# Edits to a minibinder against a DUF4864 protein

A methionine, flexible and hydrophobic, projected from a target helix beneath the binder's first helix, with a phenylalanine and an arginine on either side of it in sequence. The target was a DUF4864 domain-containing protein from Roseobacteraceae, and the binder had 63 residues, with two helices at the interface. All structures and changes in binding described here were computed rather than measured.

Target sequence: MKQMLLTFLIVIGFAVGAGAEQNGKDGVAPQIEAVIDQQMRAFQSDDYVAAFGYAADNIRRMFGTAENFGEMVKRGYPMVHRPAEVRFGAMRQDGGAVWQRVLVRDGAGAFFALDYLMVPTEAGWRIAAVTLVGAPESA

Starting binder: MTEKEQIIASFEQIIRNIKQYFGYLVKEKLKNGEKVDDELIKDEEDFIEFVKKHEEKFIEENQ

Each trial edited the binder and was compared with the running best.

## 1. A9L and F47Q

A9L with F47Q gave a predicted gain and became the running best. Position 9 made no lasting contact either way. On helix 2, F47 had covered target M72, R75 and G76, whereas glutamine met only R75. Binder I14 newly reached target M72, perhaps compensating for the missing ring.

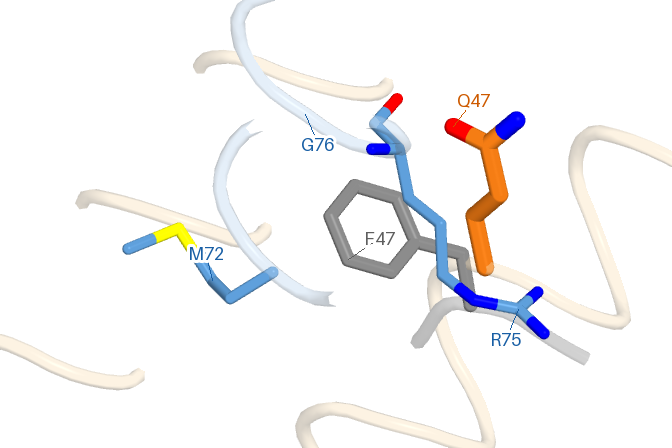
F47Q beside target M72, R75 and G76, with the old side chain gray, the new one orange and target residues blue. Only one of the repeated predictions is pictured each time, with dashes for its possible hydrogen bonds; the discussion ignores those that don't recur across predictions.

## 2. S10Q and Q47S

With S10Q and Q47S, the modelled interface improved greatly, and both were kept. S10 had simply rested against target M62. The longer glutamine retained that contact and hydrogen-bonded to target N58 and the A128 backbone, plausibly tying helix 1 to both a helix and a strand. S47 added a hydrogen bond to target R75, so either edit could have contributed.

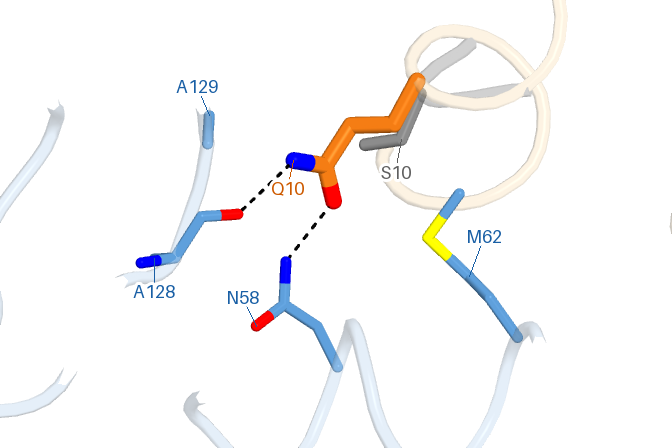
S10Q with target N58, M62, A128 and A129.

## 3. E28R and F50T

E28R and F50T brought a large predicted loss and were dropped. R28 exchanged a glancing contact with target S138 for a salt bridge to D106. T50 hydrogen-bonded to target R75 but gave up the ring's contacts with N68 and M72, and binder S47 lost its hydrogen bond. The new polar contacts apparently could not replace that aromatic cover.

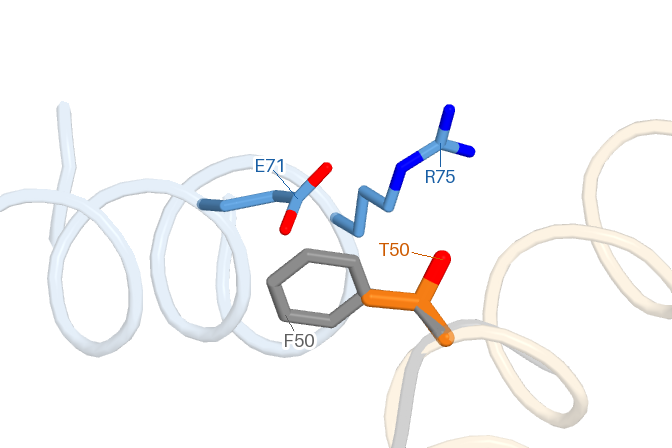
F50T with target E71 and R75, the old binder laid onto the new pose.

## 4. Q6I, N17D and Y24F

Q6I, N17D and Y24F made the binder more likely to bind, by the model, and were carried forward. I6 found a hydrophobic partner in target I10, where glutamine had none. D17 traded a hydrogen bond to the target's G76 backbone for one to Y77, whose hydroxyl suits a carboxylate, and kept the bond to L132. F24 retained target A110, F112 and P136 and added E137 and S138. No single edit could be credited.

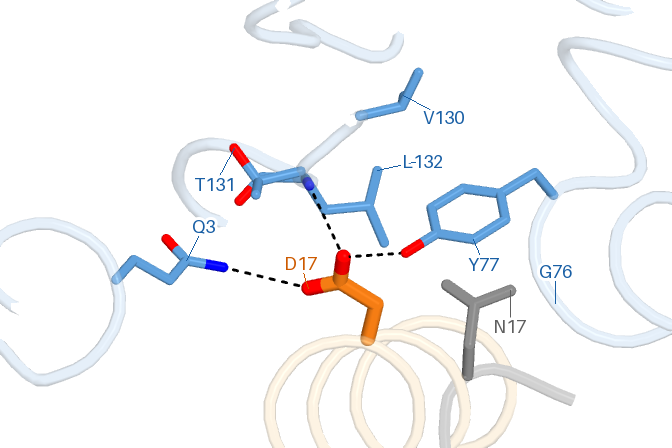
N17D among target Q3, G76, Y77, V130, T131 and L132.

## 5. I6L and S47E

I6L and S47E were predicted to be harmless but no help, and were not kept. L6 moved from target I10 to L9, G13 and F14. E47 formed a salt bridge with target R75 and a hydrogen bond to the G76 backbone, although the pairing brought no net benefit.

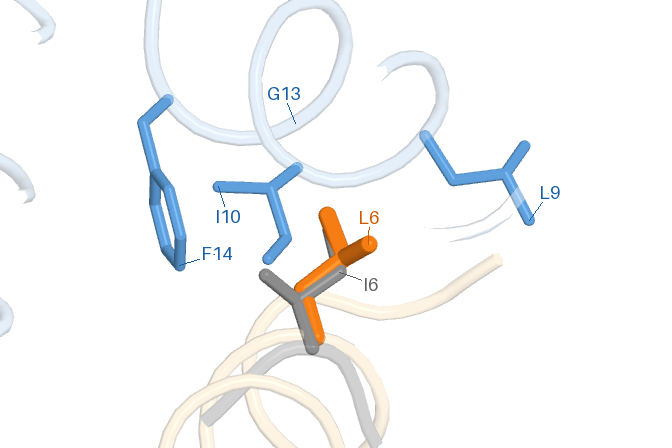
I6L with target L9, I10, G13 and F14.

## 6. I6L and D46E

I6L, now with D46E, left predicted binding about the same, and the running best stood. This time L6 had no lasting partner, suggesting that its earlier contacts mattered little. Both acids at position 46 only grazed target R75.

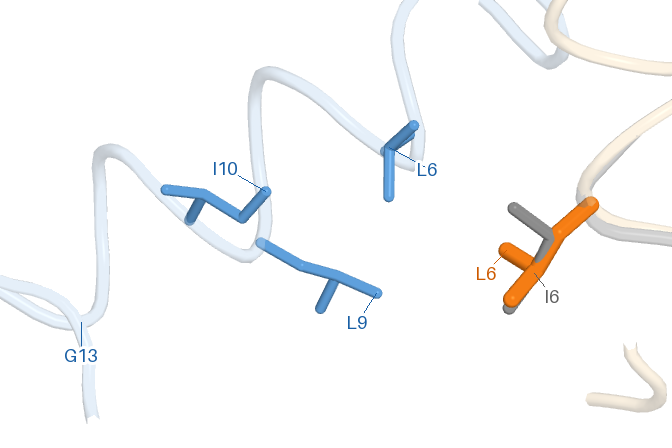
I6L near target L6, L9, I10 and G13.

## 7. F11V and N62S

F11V and N62S were predicted to be harmful and were discarded. The smaller V11 kept target M62 but lost F63, while S62 lacked asparagine's hydrogen bond to target R61. Binder Q10 also left target M62. Thinner cover of the methionine, the missing bond, or both may have been responsible.

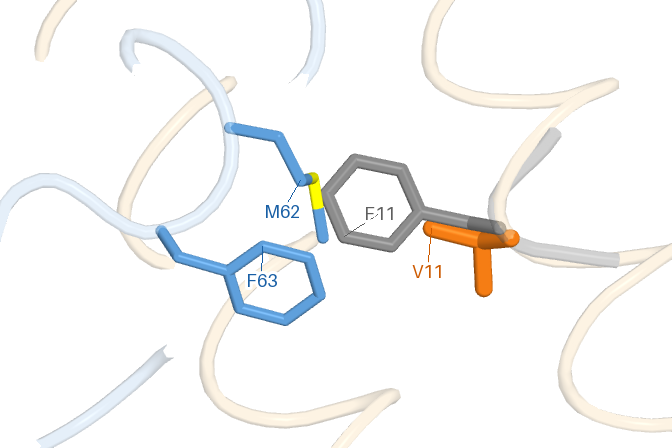
F11V beside target M62 and F63.

## 8. Q10N, Q20G and F24Y

Q10N, Q20G and F24Y produced no clear predicted change and were set aside. N10 kept target N58 and M62 but fell short of the A128 backbone. G20 lost the hydrogen bond to target G134, and Y24 retained only F112 and P136. These forfeited contacts therefore seemed dispensable.

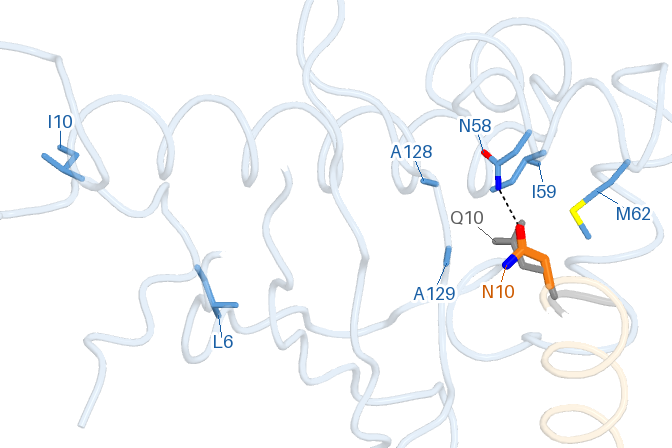
Q10N among target L6, I10, N58, I59, M62, A128 and A129.

## 9. I7E and I14W

Under I7E and I14W, the modelled interface deteriorated sharply, and neither was kept. E7 formed a salt bridge with target R61 but put a charge against M62, where isoleucine had lain. W14 added target I59, M62 and Y77 to isoleucine's F63 and M72, and binder N62 lost its bond to target R61. A partly buried charge or a crowded ring could have outweighed the additions.

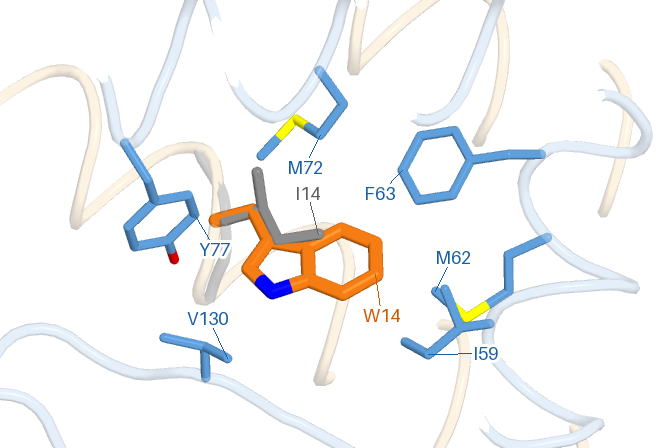
I14W with target I59, M62, F63, M72, Y77 and V130.

## 10. F24L, V51P and N62L

F24L, V51P and N62L led to a predicted loss, leaving the running best in place. L24 met only target F112 and A135, abandoning P136, against which both aromatic residues had lain. P51 lost a marginal contact with target M72 and, lacking a backbone NH, may have strained helix 2. L62, like serine earlier, could not keep the bond to target R61.

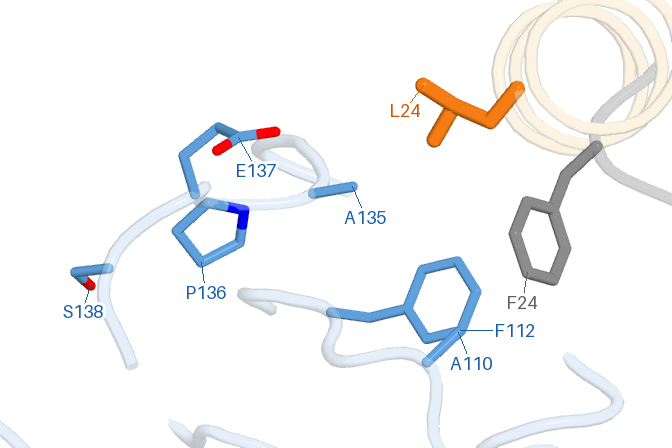
F24L with target A110, F112, A135, P136, E137 and S138.

## 11. I14M and V51I

I14M and V51I were neutral in the model and were not adopted. The flexible M14 added target M62 and Y77 to F63 and M72, and I51 extended to F63 and M72 too. This hydrophobic patch apparently accepted a little more side chain without rewarding it.

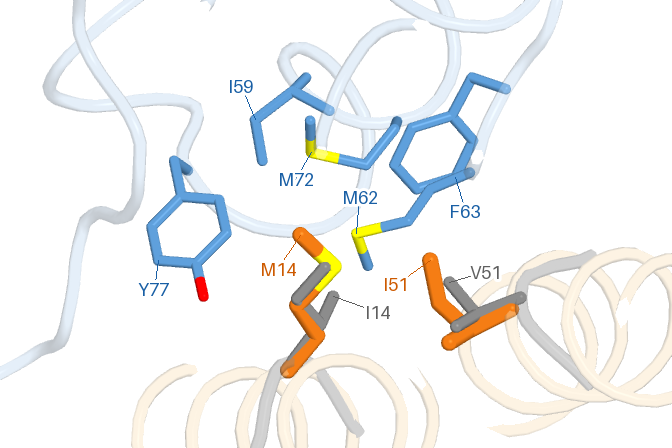
I14M and V51I with target I59, M62, F63, M72 and Y77.

## 12. D38E, S47I and E56K

After D38E, S47I and E56K, the binder was about as likely to bind, by the model, and the edits were dropped. Positions 38 and 56 stayed clear of the target. I47 lay against target R75 without hydrogen bonding, which suggested that serine's bond was not essential.

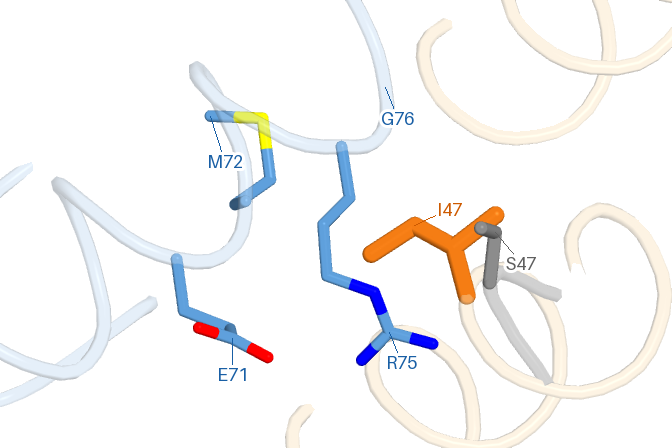
S47I with target E71, M72, R75 and G76.

## 13. F11I and S47I

F11I with S47I was predicted to be harmless, without displacing the running best. I47 again touched target R75 without a hydrogen bond. I11 kept target M62 and lost F63, as valine had. Losing F63 alone was thus unlikely to explain trial 7, leaving valine's smaller size or N62S as candidates.

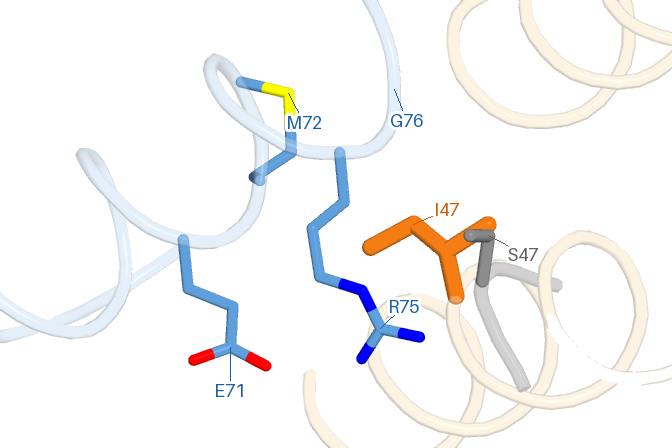
S47I, from the variant with F11I, near target E71, M72, R75 and G76.

## 14. I14W, D17M and Q20S

I14W, D17M and Q20S made binding less likely, by the model, and were rejected. W14 again spread widely, but binder I7 lost target M62 and binder F11 lost target F63, consistent with crowding. M17 reached target M79 yet surrendered the hydrogen bonds to Y77 and L132. S20 lost the bond to target G134, a loss tolerated in trial 8.

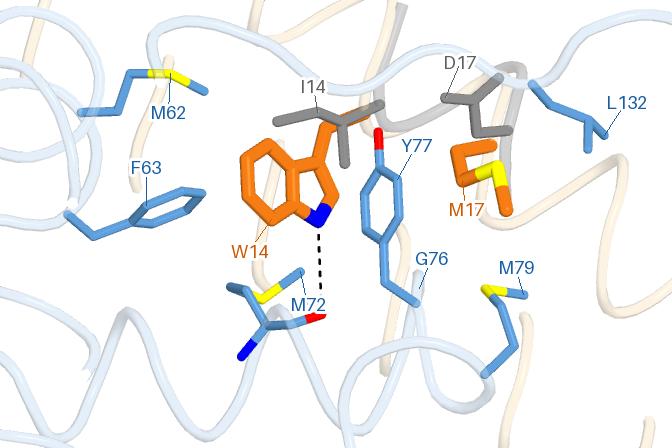
I14W and D17M with target M62, F63, M72, G76, Y77, M79 and L132.

## 15. Q13E and Q20H

Q13E and Q20H left the modelled interface about as good as before and were not retained. E13 lost contact with target T131, while H20 only brushed L132 and made no bond to G134. Neither glutamine appeared essential.

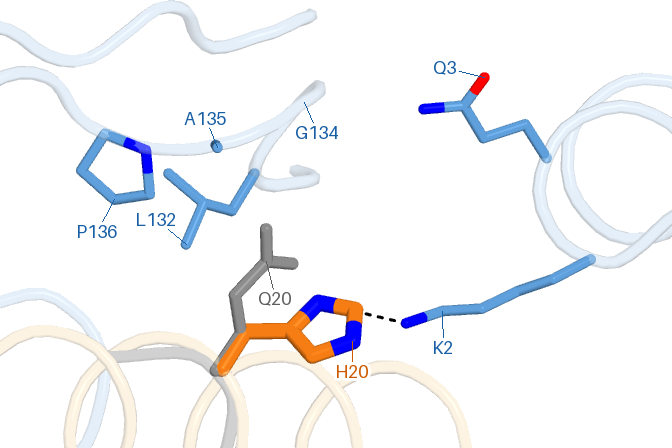
Q20H near target K2, Q3, L132, G134, A135 and P136.

## 16. I7L and F11R

A large predicted loss followed I7L and F11R, and both were dropped. L7 kept target M62 but lost N58 and R61. R11 hardly reached M62 and left F63. Replacing a hydrophobic ring with a charge, close to target R61, was a plausible cause, though the leucine may have shared the blame.

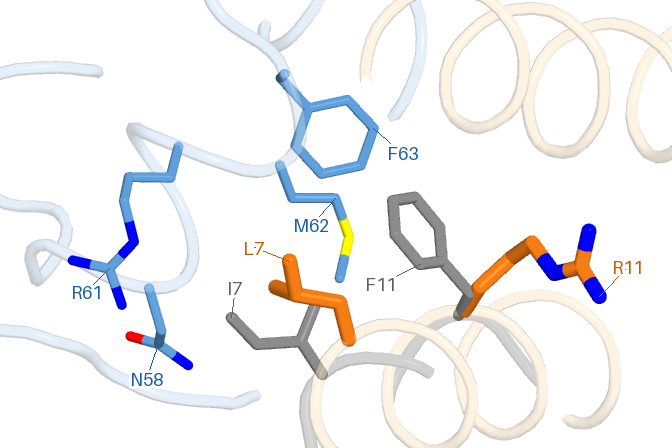
I7L and F11R with target N58, R61, M62 and F63.

## 17. Q10R, Q13E and D46K

Q10R, Q13E and D46K were predicted to be very harmful and were discarded. The binder shifted its pose. R10 left target N58, M62 and A128 for W99 and a salt bridge with D115, near the like-charged R101. K46 sat against target R61, also positive, while E13 only skimmed T131. Since Q13E had been tolerated in trial 15, the new positive charges were the likelier cause.

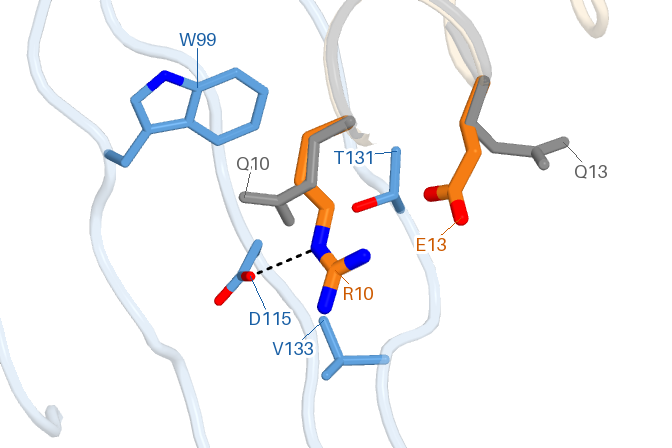
Q10R and Q13E with target W99, D115, T131 and V133, the old binder laid onto the new pose.

## 18. F22V, D43I and F58A

F22V, D43I and F58A made the binder far less likely to bind, by the model, and were not kept. The variant could not be placed reliably, so its contacts offered no explanation. F22 and D43 had only grazed target R75, and F58 had rested against R61. Removing both rings may have weakened the binder's own core.

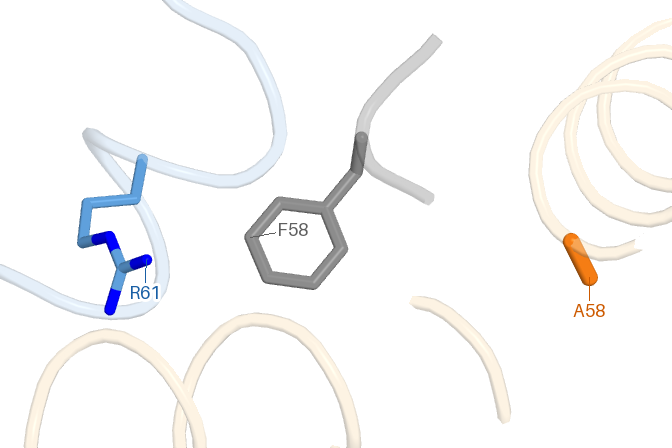
F58A beside target R61, the variant laid onto the earlier design's pose.

## The best design and what the target wants

The overall best came from trial 4 and carried Q6I, A9L, S10Q, N17D, Y24F and F47S. It represented a large predicted gain over the start, with a confidently modelled interface.

Final binder: MTEKEIIILQFEQIIRDIKQYFGFLVKEKLKNGEKVDDELIKDEEDSIEFVKKHEEKFIEENQ

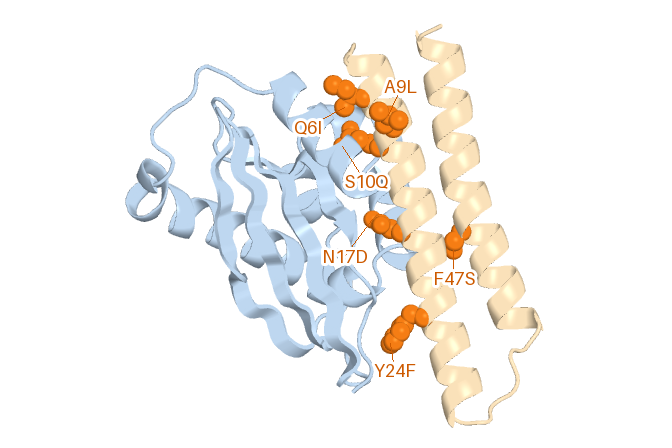
The final complex, with the target pale blue, the binder pale orange and side chains differing from the start as orange spheres.

Although every trial combined edits, the predictions favored hydrophobic binder residues over target M62, F63 and M72: isoleucine at 7, phenylalanine or isoleucine at 11, isoleucine or methionine at 14, and phenylalanine at 50. Alongside these, they favored an amide at 10 for target N58, aspartate at 17 for target Y77 and the L132 backbone, and an aromatic ring at 24 against target F112 and P136. Binder N62 was best retained beside target R61, whereas positions 6, 13, 20 and 47 tolerated alternatives.

The predictions disfavored variants with charges at 7 or 11, tryptophan at 14, positive residues at 10 and 46, proline at 51, or smaller replacements for binder F22, F50 and F58. No variant with a new salt bridge gave a predicted gain.